Q: The target is a DUF2493 domain-containing protein from Paenibacillus.
Target sequence: MTTIAIFGSRHYPKLNLVVEYVKSLSDDTIVISRGTRGVDHVAHVTAHFRGLLSRQFPAKYNENGNSAIYLSNVQVVSEAEMLVAFWDGKSTGTLQTIEVGYQHEKPVTIYGPDGEILENPLLT
Starting nanobody, numbered sequentially along its chain: DVQLVESGGGLVQPGGSLRLSCAASESIFSGYSMAWYRQGPGEQRELVAVIFAKGGTYYADSVKGRFTISRDNAKNMVYLLMSNLRPEDTAVYYCNRVGYDPWGQGTQVTVSS

Predicted structure:
């Protein structure tokens, strides 16, 4: 079983790319997300449609207050073996999750607003 | 404790060039994404360019093709080379570790004929 965090901007312009990415995953993949709208939601729904396990770690403001977003990011990053971000070129929330991934030494793939690869840990 | 100091701003004519520098007090650049932001008069701070931890870059549409972000991890430096400057590039420019506190004082760039 391989655990992949899939997350991104609420207004990512090409959500079909998230659908296609999740459709391409092996059957033993677990999808993790922060549970936000946009990329995270599409990844979750697509994983469910494929019959993959999908877990969400949303920010819990009632329990964690001002730390809720950071703790959600840490949960997602800690559970994941690798991160895949779909970033609209603007959103701060997606960048924050990416940075937690770097802090935890996780491989991070970053897709830009047109689906271009901005970072790919598998290329040398 | 990380301190960031921006420099290299100034008054320049339209079409001119400047190179901004960002110095860090600690060697944190190689493991993190760094960015340049700018804030014009009465405006919110906006992202100008990002250099990701593994060297990927991204630029706002308004500066694409004119600005180049780079880093020298051995010197703890991040740079913004600005070419073909326009009056609308007038702003205070800040470097930062992708929006984390604290922020430096910034460096003023003024493009005026």
């Amino acid at each position: 079983m391989t655990t992949i965090a899939i997350f991104g901007s609420r207004h990512y312009p090409k959500l079909n790319l998230v659908v296609e990415y999740v459709k391409s995953l092996s059957d033993d993949t677990i999808v993790i997300s922060r549970g936000t709208r946009g990329v995270d939601h599409v990844a979750h729904v697509t994983a469910h449609f494929r019959g993959l396990l999908s877990r969400q770690f949303p920010a819990k403001y009632n329990e964690n207050g001002n730390s809720a977003i950071y703790l959600s990011n840490v949960q997602v990053v800690s559970e994941a073996e690798m991160l895949v971000a779909f970033w609209d070129g603007k959103s701060t929330g997606t960048l924050q999750t990416i940075e937690v991934g770097y802090q935890h030494e996780k491989p991070v793939t970053i897709y830009g607003p047109d689906g271009e690869i901005l970072e790919n840990p598998l290329l040398t | 404790d990380v301190q960031l100091v921006e420099s290299g701003g100034g008054l320049v004519q339209p079409g001119g060039s400047l190179r901004l520098s960002c110095a860090a007090s600690e060697s944190i650049f190689s493991g993190y994404s760094m960015a340049w932001y700018r804030q014009g008069p009465g405006e919110q701070r906006e992202l100008v360019a990002v250099i990701f931890a593994k060297g990927g870059t991204y630029y706002a549409d308004s500066v694409k093709g004119r600005f180049t972000i780079s880093r020298d991890n051995a010197k703890n430096m991040v740079y913004l080379l600005m070419s073909n400057l326009r009056p609308e590039d007038t702003a205070v420019y800040y470097c930062n570790r992708v929006g984390y506190d604290p922020w430096g004082q910034g460096t003023q760039v003024t493009v005026s004929s």
Everything said here about structure and binding is computed by models, not measured at the bench. If Tyr58→Ala goes into the binder, is the complex with the target more or less stable? Tyr58, in CDR2, lies against the target's Trp87, Gly89, Pro113 and Leu118.

A: Less stable, and by a wide margin, in the predictions. The mutation is dropped. The model finds no placement for Ala58 that it trusts, so there are no new contacts to read. The likely reason is size: alanine has no ring to cover that patch.

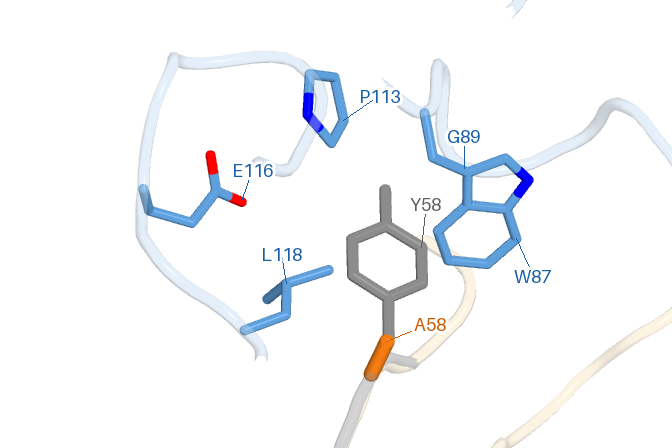
Tyr58→Ala near the target's Trp87, Gly89, Pro113, Glu116 and Leu118, with the old side chain gray, the new one orange and target residues blue. Only one of the repeated predictions is pictured each time, with dashes for its possible hydrogen bonds; the discussion ignores those that don't recur across predictions.

Q: Suppose the starting design acquires Arg97→Ser in CDR3. Arg97 makes only marginal contact with the target's Gln103. Which direction does binding move?

A: Probably nowhere; predicted binding stays flat, and the starting design remains the reference. Ser97 has no lasting contact with the target, while the binder's Val50 now reaches the target's Trp87. Arg97 has little contact to lose here, which probably explains the small effect.

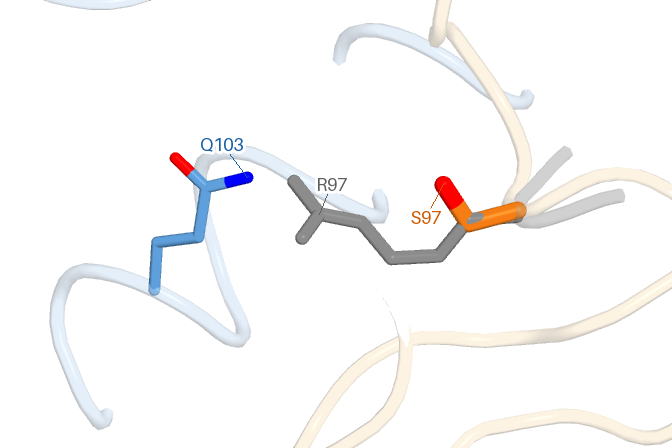
Arg97→Ser beside the target's Gln103.

Q: Does Phe52→Trp/Lys54→Arg/Gly56→Gln, all in CDR2, improve or worsen binding? Phe52 packs against the target's Trp87, Leu95, Ile110 and Leu118. Lys54 lies along Glu119 and bonds to it through its own backbone. Gly56 only grazes Leu118 and Glu119.

A: It improves predicted binding, and all three mutations are carried forward. Trp52 keeps Phe52's contacts and adds the target's Tyr102. Arg54 forms a salt bridge with Glu119, touches Tyr102 and hydrogen-bonds to the backbone of Leu123. Gln56 still only grazes its neighbors. The larger ring and the new salt bridge plausibly help, but the three are not separated.

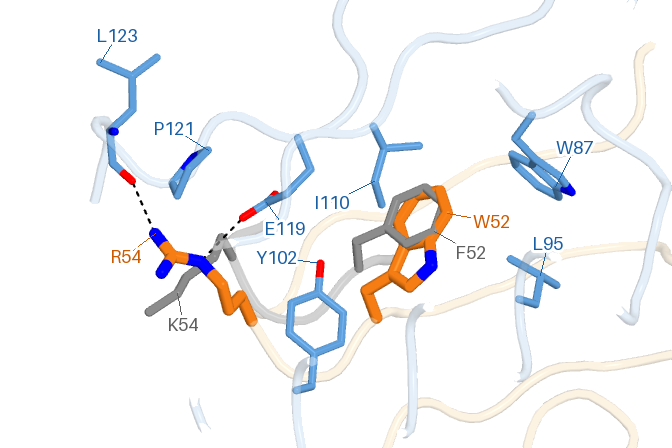
Phe52→Trp and Lys54→Arg among the target's Trp87, Leu95, Tyr102, Ile110, Glu119, Pro121 and Leu123.

Q: What is the best estimate for Ala53→Val: does it strengthen, weaken or preserve binding? Ala53, in CDR2, sits against the target's Tyr102.

A: It strengthens binding, by this estimate, and Val53 joins the best design so far. Val53 stays on Tyr102, probably covering it better with its slightly larger greasy side chain. Elsewhere, the binder's Tyr32 now also touches Glu99 and Tyr58 regains Pro113, though Val98 lets go of Leu95.

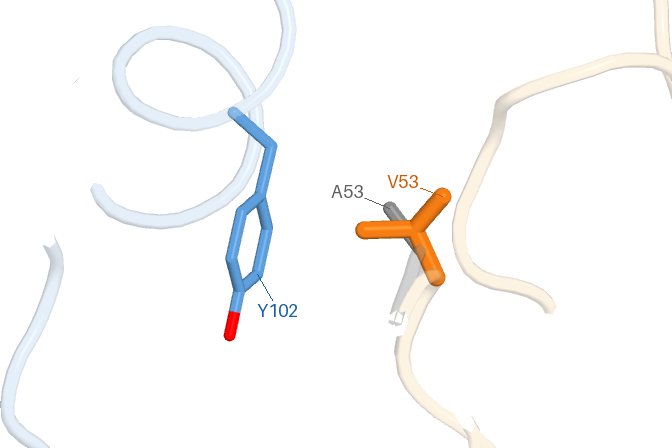
Ala53→Val against the target's Tyr102.

Q: If Gly31→Asn/Tyr32→Asn/Tyr58→Arg goes into the best design so far, is the complex more or less stable? Gly31's backbone bonds to the target's Gln103, Tyr32 packs on Glu99 and Gln103, and Tyr58 covers Trp87, Gly89, Pro113 and Leu118.

A: Much less stable, according to the model, so none is kept. None of the three new residues has a reliable position. Losing the Tyr58 ring is a likely contributor, since Tyr58→Ala alone is also harmful; the two CDR1 mutations can't be judged separately.

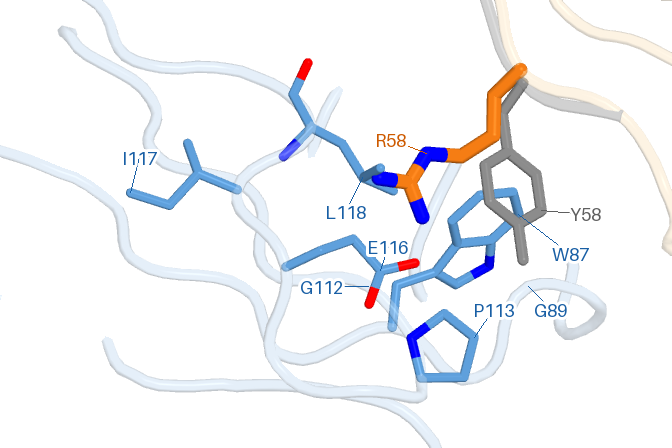
Tyr58→Arg, laid onto the earlier pose, near the target's Trp87, Gly89, Gly112, Pro113, Glu116, Ile117 and Leu118.

Q: Now Tyr32→Ser/Arg54→Ala. Tyr32 packs on the target's Glu99 and Gln103; Arg54 holds Glu119 by a salt bridge, touches Tyr102 and bonds to the backbone of Leu123. Which way does binding move?

A: Downward, most likely, and a long way. The best design so far stands. Neither new side chain is placed with confidence. Alanine cannot pair with the charge on Glu119 and serine has no ring, so both changes may cost something, in unknown shares.

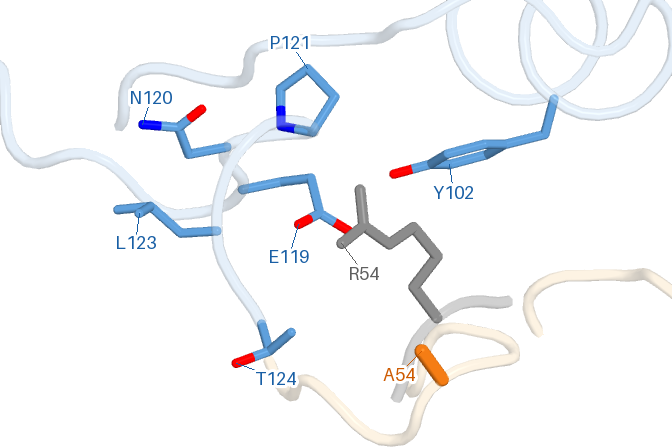
Arg54→Ala, laid onto the earlier pose, by the target's Tyr102, Glu119, Asn120, Pro121, Leu123 and Thr124.

Q: Can you tell whether Ser33→Tyr/Val53→Met/Arg54→Lys improves or worsens binding? Ser33 hydrogen-bonds to the target's Glu99 through both backbone and side chain, Val53 sits on Tyr102, and Arg54 has the contacts just described.

A: It worsens predicted binding severely, and the variant is set aside. No dependable contacts emerge for the new residues. Lys54 keeps the positive charge, so lost charge is a poor explanation; the added bulk of Tyr33 or Met53 may be a better one, but the variant doesn't isolate either.

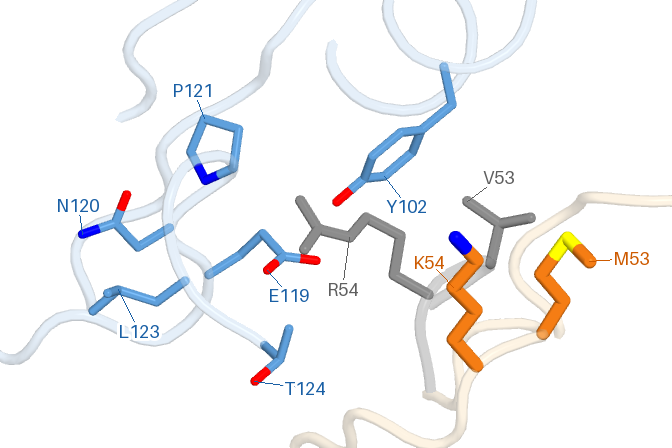
Arg54→Lys and Val53→Met, laid onto the earlier pose, near the target's Tyr102, Glu119, Asn120, Pro121, Leu123 and Thr124.

Q: And Tyr32→Ile/Val53→Leu: does it strengthen, weaken or preserve binding? Tyr32 touches the target's Glu99 and Gln103, and Val53 touches Tyr102.

A: It weakens binding greatly, by this estimate, and is not carried forward. Ile32 keeps Glu99 but loses Gln103; Leu53 stays on Tyr102. Val98 regains Leu95, yet Gly31's backbone bond to Gln103 disappears and Arg54 no longer packs on Tyr102 or Glu119. Isoleucine's missing ring may matter, but the pair is not separated.

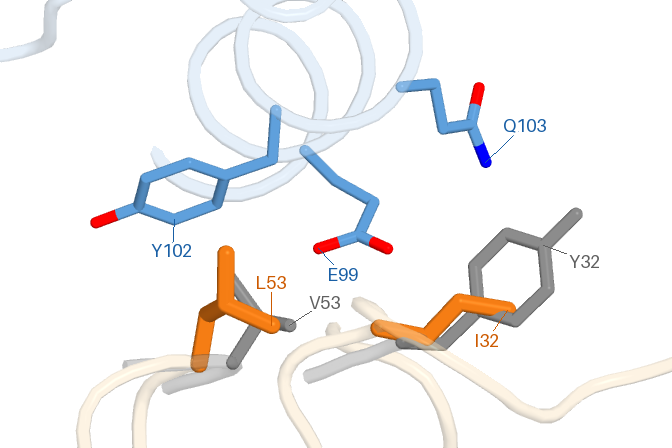
Tyr32→Ile and Val53→Leu by the target's Glu99, Tyr102 and Gln103.

Q: If Arg54→Tyr/Tyr58→Leu/Gly99→Glu goes in, is the complex more or less stable? Arg54 pairs with the target's Glu119, Tyr58 covers the Trp87 patch, and Gly99, in CDR3, bonds through its backbone to Gln96.

A: Far less stable, as modelled, and the best design so far is unchanged. The new residues have no trustworthy placement. Tyr54 lacks the positive charge that suits Glu119, and Leu58 lacks a ring; either could contribute, as could the bulk and charge of Glu99 in the binder.

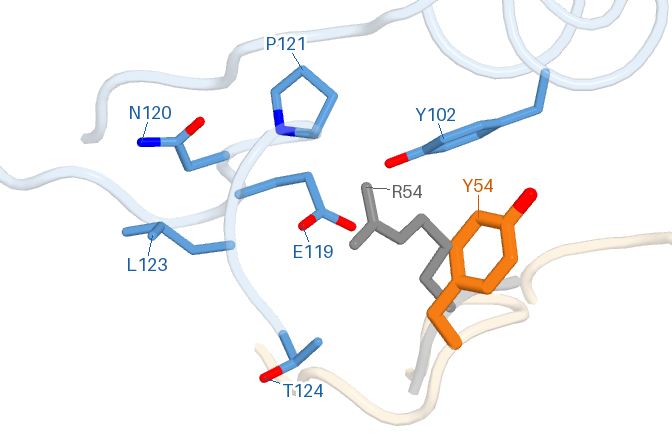
Arg54→Tyr, laid onto the earlier pose, near the target's Tyr102, Glu119, Asn120, Pro121, Leu123 and Thr124.

Q: Say the best design so far takes on Gln56→Ile/Tyr58→Met. Gln56 only grazes the target's Leu118 and Glu119; Tyr58 packs on Trp87, Gly89, Pro113 and Leu118. Which direction?

A: Sharply downward, most likely, so both are discarded. The model commits to no position for either. Methionine is greasy and fairly long but not aromatic, which hints that oiliness alone doesn't replace Tyr58, though Ile56 may share the blame.

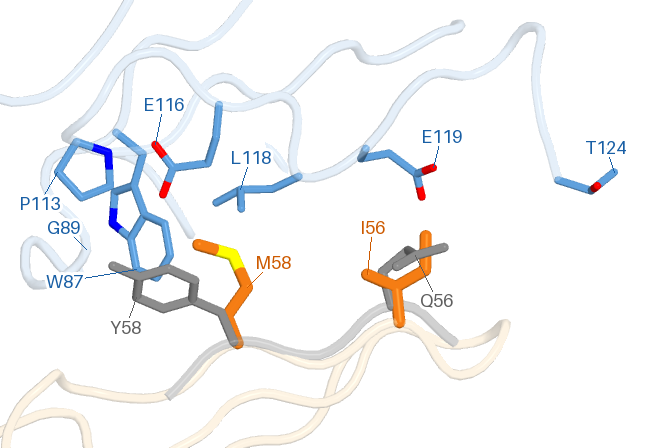
Tyr58→Met and Gln56→Ile, laid onto the earlier pose, by the target's Trp87, Gly89, Pro113, Glu116, Leu118, Glu119 and Thr124.

Q: Does Trp52→Tyr/Val53→Ile/Tyr58→Leu improve or worsen binding? Trp52 spans the target's Trp87, Leu95, Tyr102, Ile110 and Leu118; Val53 sits on Tyr102; Tyr58 shares Trp87 and Leu118 and adds Gly89 and Pro113.

A: It worsens predicted binding by a large margin, and nothing is kept. There is no settled pose to interpret. Tyr52 is smaller than tryptophan and Leu58 has no ring, so the greasy patch is probably less well covered. The individual costs remain unknown.

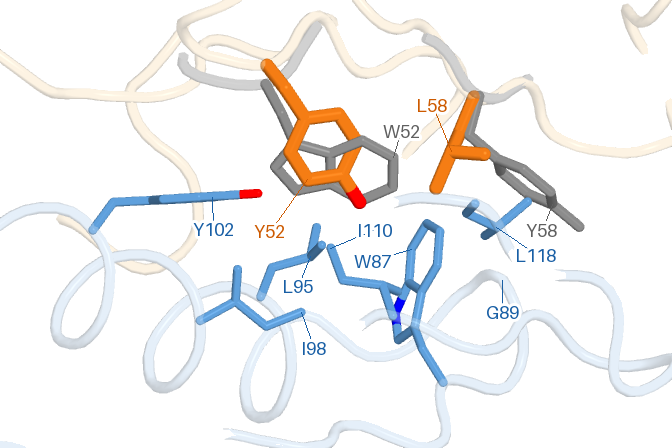
Trp52→Tyr and Tyr58→Leu, laid onto the earlier pose, near the target's Trp87, Gly89, Leu95, Ile98, Tyr102, Ile110 and Leu118.

Q: What is the estimate for Tyr58→Ser/Tyr100→Leu? Tyr58 packs as before. Tyr100, in CDR3, touches the target's Gln96 and Glu99, and its side chain bonds to the backbone of Gln96.

A: It weakens binding heavily, by this estimate, and the variant is rejected. Neither replacement is confidently located. Both remove an aromatic ring, and Leu100 also cannot hydrogen-bond through its side chain. The Tyr58 change alone could plausibly account for much of the loss.

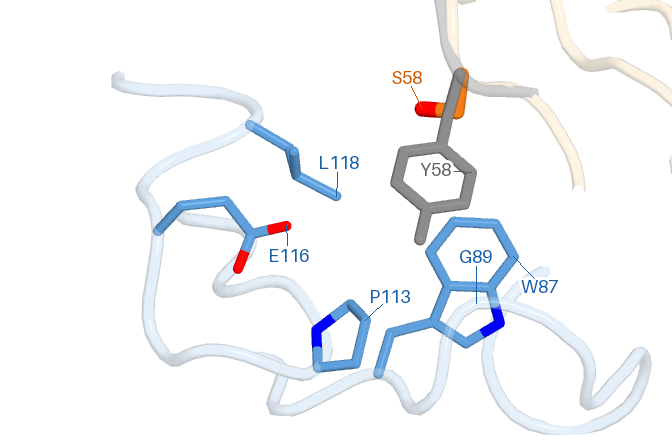
Tyr58→Ser, laid onto the earlier pose, by the target's Trp87, Gly89, Pro113, Glu116 and Leu118.

Q: With Gln56→Trp/Val98→Ser, is the complex more or less stable? Gln56 makes marginal contact with the target's Leu118 and Glu119; Val98, in CDR3, packs on Glu99.

A: Considerably less stable, the predictions say, and the best design so far holds. Again the contacts can't be read. Trp56 is much bulkier than glutamine and Ser98 is smaller and more polar than valine; which matters more is open.

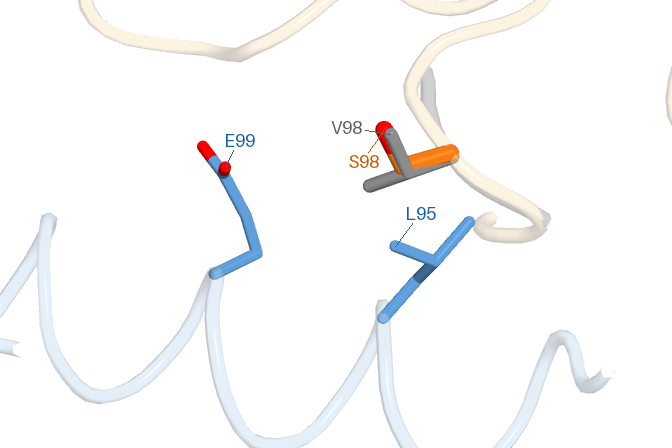
Val98→Ser, laid onto the earlier pose, beside the target's Leu95 and Glu99.

Q: Which way does binding go with Trp52→Leu/Arg54→Pro/Val98→Ile? Trp52 spans its five target residues, Arg54 pairs with Glu119, and Val98 packs on Glu99.

A: Strongly downward, most likely, so the three are dropped. Leu52 keeps only Tyr102 of the five, and Pro54 touches Tyr102 but loses the salt bridge. Ile98 gains Leu95 and Gln96, with a backbone bond to Gln96, and the binder's Arg97 pairs with Glu99. Those gains apparently don't offset the CDR2 losses, which fit leucine's smaller size and proline's lack of charge.

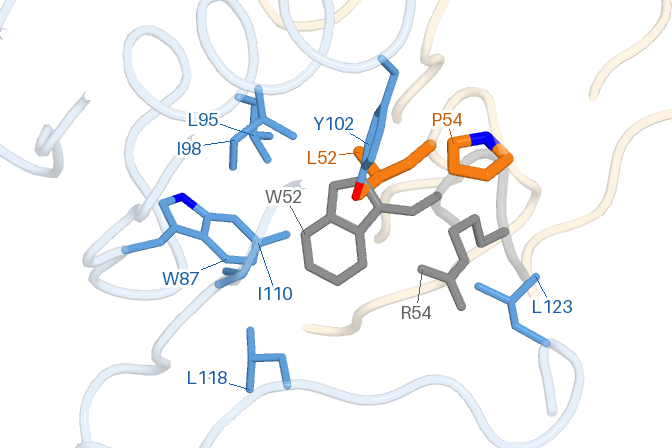
Trp52→Leu and Arg54→Pro near the target's Trp87, Leu95, Ile98, Tyr102, Ile110, Leu118 and Leu123.

Q: Does Gly31→Tyr/Tyr100→Phe improve or worsen binding? Gly31's backbone bonds to the target's Gln103; Tyr100 touches Gln96 and Glu99 and bonds to the backbone of Gln96.

A: It improves predicted binding, and both mutations are carried forward. Tyr31 keeps the backbone bond. Phe100 keeps the packing but gives up the side-chain hydrogen bond. Arg97 gains a salt bridge with the target's Glu99 and Val98 regains Leu95, while Tyr32 leaves Glu99. The new salt bridge may help, but the contacts don't show which mutation is responsible.

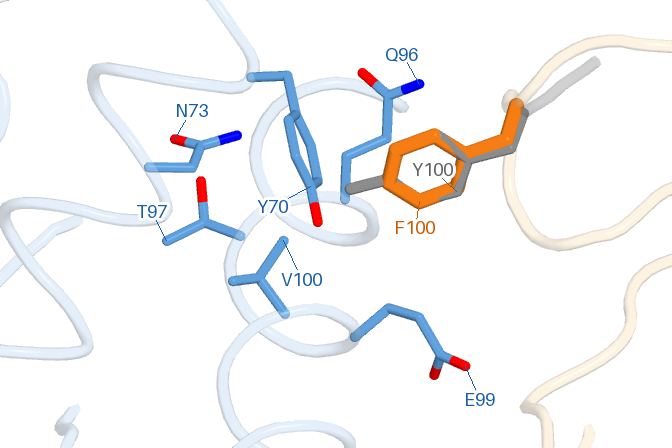
Tyr100→Phe near the target's Tyr70, Asn73, Gln96, Thr97, Glu99 and Val100.

Q: Phe100→Leu comes alone. Phe100 packs on the target's Gln96 and Glu99. Does the change strengthen, weaken or preserve binding?

A: It weakens binding drastically, by this estimate, and Phe100 stays. Leu100 has no confident placement. Since nothing else changes, the loss belongs to this position, and the missing aromatic ring is the likely reason.

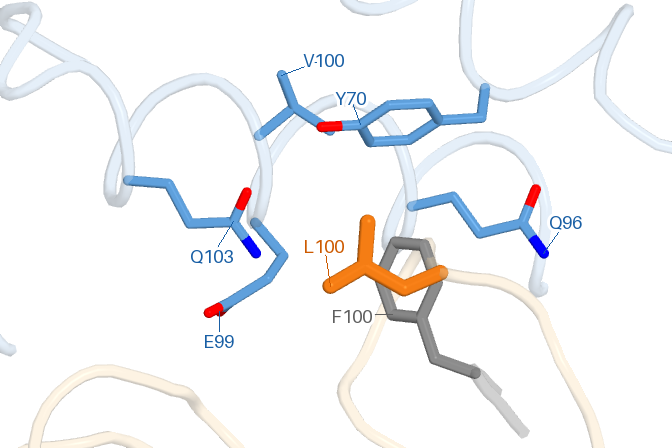
Phe100→Leu by the target's Tyr70, Gln96, Glu99, Val100 and Gln103.

Q: If Tyr31→Phe/Gly99→Leu goes in, is the complex more or less stable? Tyr31 and Gly99 each use their backbone, bonding to the target's Gln103 and Gln96 respectively.

A: Much less stable, in the model's view, and neither is adopted. Both contacts become unreadable. Tyr31→Phe is a small change, so the bulk of Leu99 where glycine had no side chain is the likelier problem, though this isn't isolated.

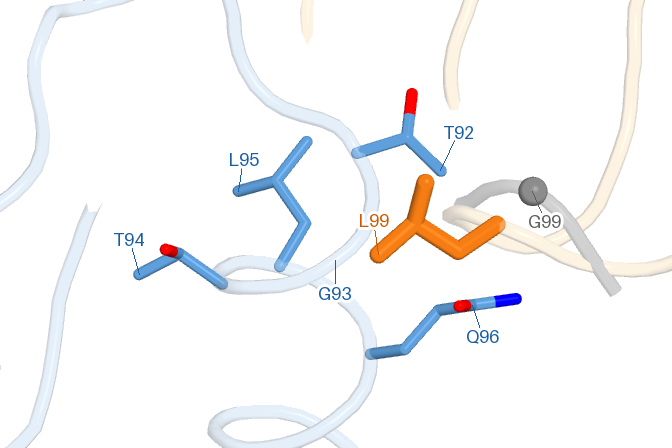
Gly99→Leu, laid onto the earlier pose, near the target's Thr92, Gly93, Thr94, Leu95 and Gln96.

Q: Finally, Val53→Thr/Val98→Asn. Val53 sits on the target's Tyr102, and Val98 packs on Leu95 and Glu99. Which direction does binding move?

A: Downward, most likely, and far. The best design so far is unchanged. No reliable pose shows the new contacts. Both mutations swap a greasy side chain for a more polar one, a probable mismatch with Tyr102 and Leu95, but their effects can't be divided.

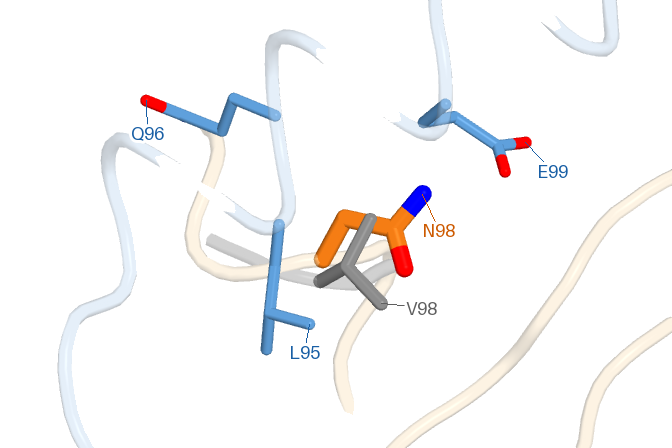
Val98→Asn, laid onto the earlier pose, by the target's Leu95, Gln96 and Glu99.

Q: Which design ends up best, and what does it carry?

A: The one with Gly31→Tyr, Phe52→Trp, Ala53→Val, Lys54→Arg, Gly56→Gln and Tyr100→Phe, predicted to bind far better than the start.
Final sequence: DVQLVESGGGLVQPGGSLRLSCAASESIFSYYSMAWYRQGPGEQRELVAVIWVRGQTYYADSVKGRFTISRDNAKNMVYLLMSNLRPEDTAVYYCNRVGFDPWGQGTQVTVSS

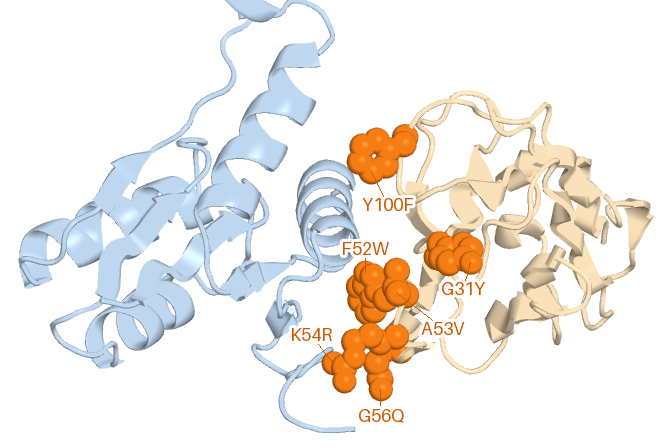
The whole final complex, with the target pale blue, the binder pale orange and the side chains that differ from the start as orange spheres.

Q: What does this target want from a binder?

A: The predictions favor a broad aromatic surface in CDR2. Tyr58 is the clearest case: alanine alone is very costly, and every variant replacing it with arginine, leucine, methionine or serine also fares badly. Trp52 covers the greasy patch around Trp87, Leu95, Ile110 and Leu118; the tyrosine and leucine versions fail, but always alongside other changes. Val53 beats alanine on Tyr102, whereas methionine, leucine, isoleucine and threonine appear only in failing combinations.

Position 54 favors a positive charge facing Glu119. Arginine is in the best design, and lysine serves in the starting one, so the case for arginine over lysine is unproven.

In CDR3, position 100 needs an aromatic ring: tyrosine and phenylalanine both work, and leucine alone does not. A compact, greasy Val98 and a bare Gly99 look worth keeping, with less certainty. So do Tyr32 and Ser33 in CDR1, which meet Gln103 and Glu99. Arg97 is dispensable in the starting design, but it later pairs with Glu99 and isn't retested there. What to avoid, on these predictions, is trimming the aromatic residues, removing the charge at 54, or adding bulk at Gly99.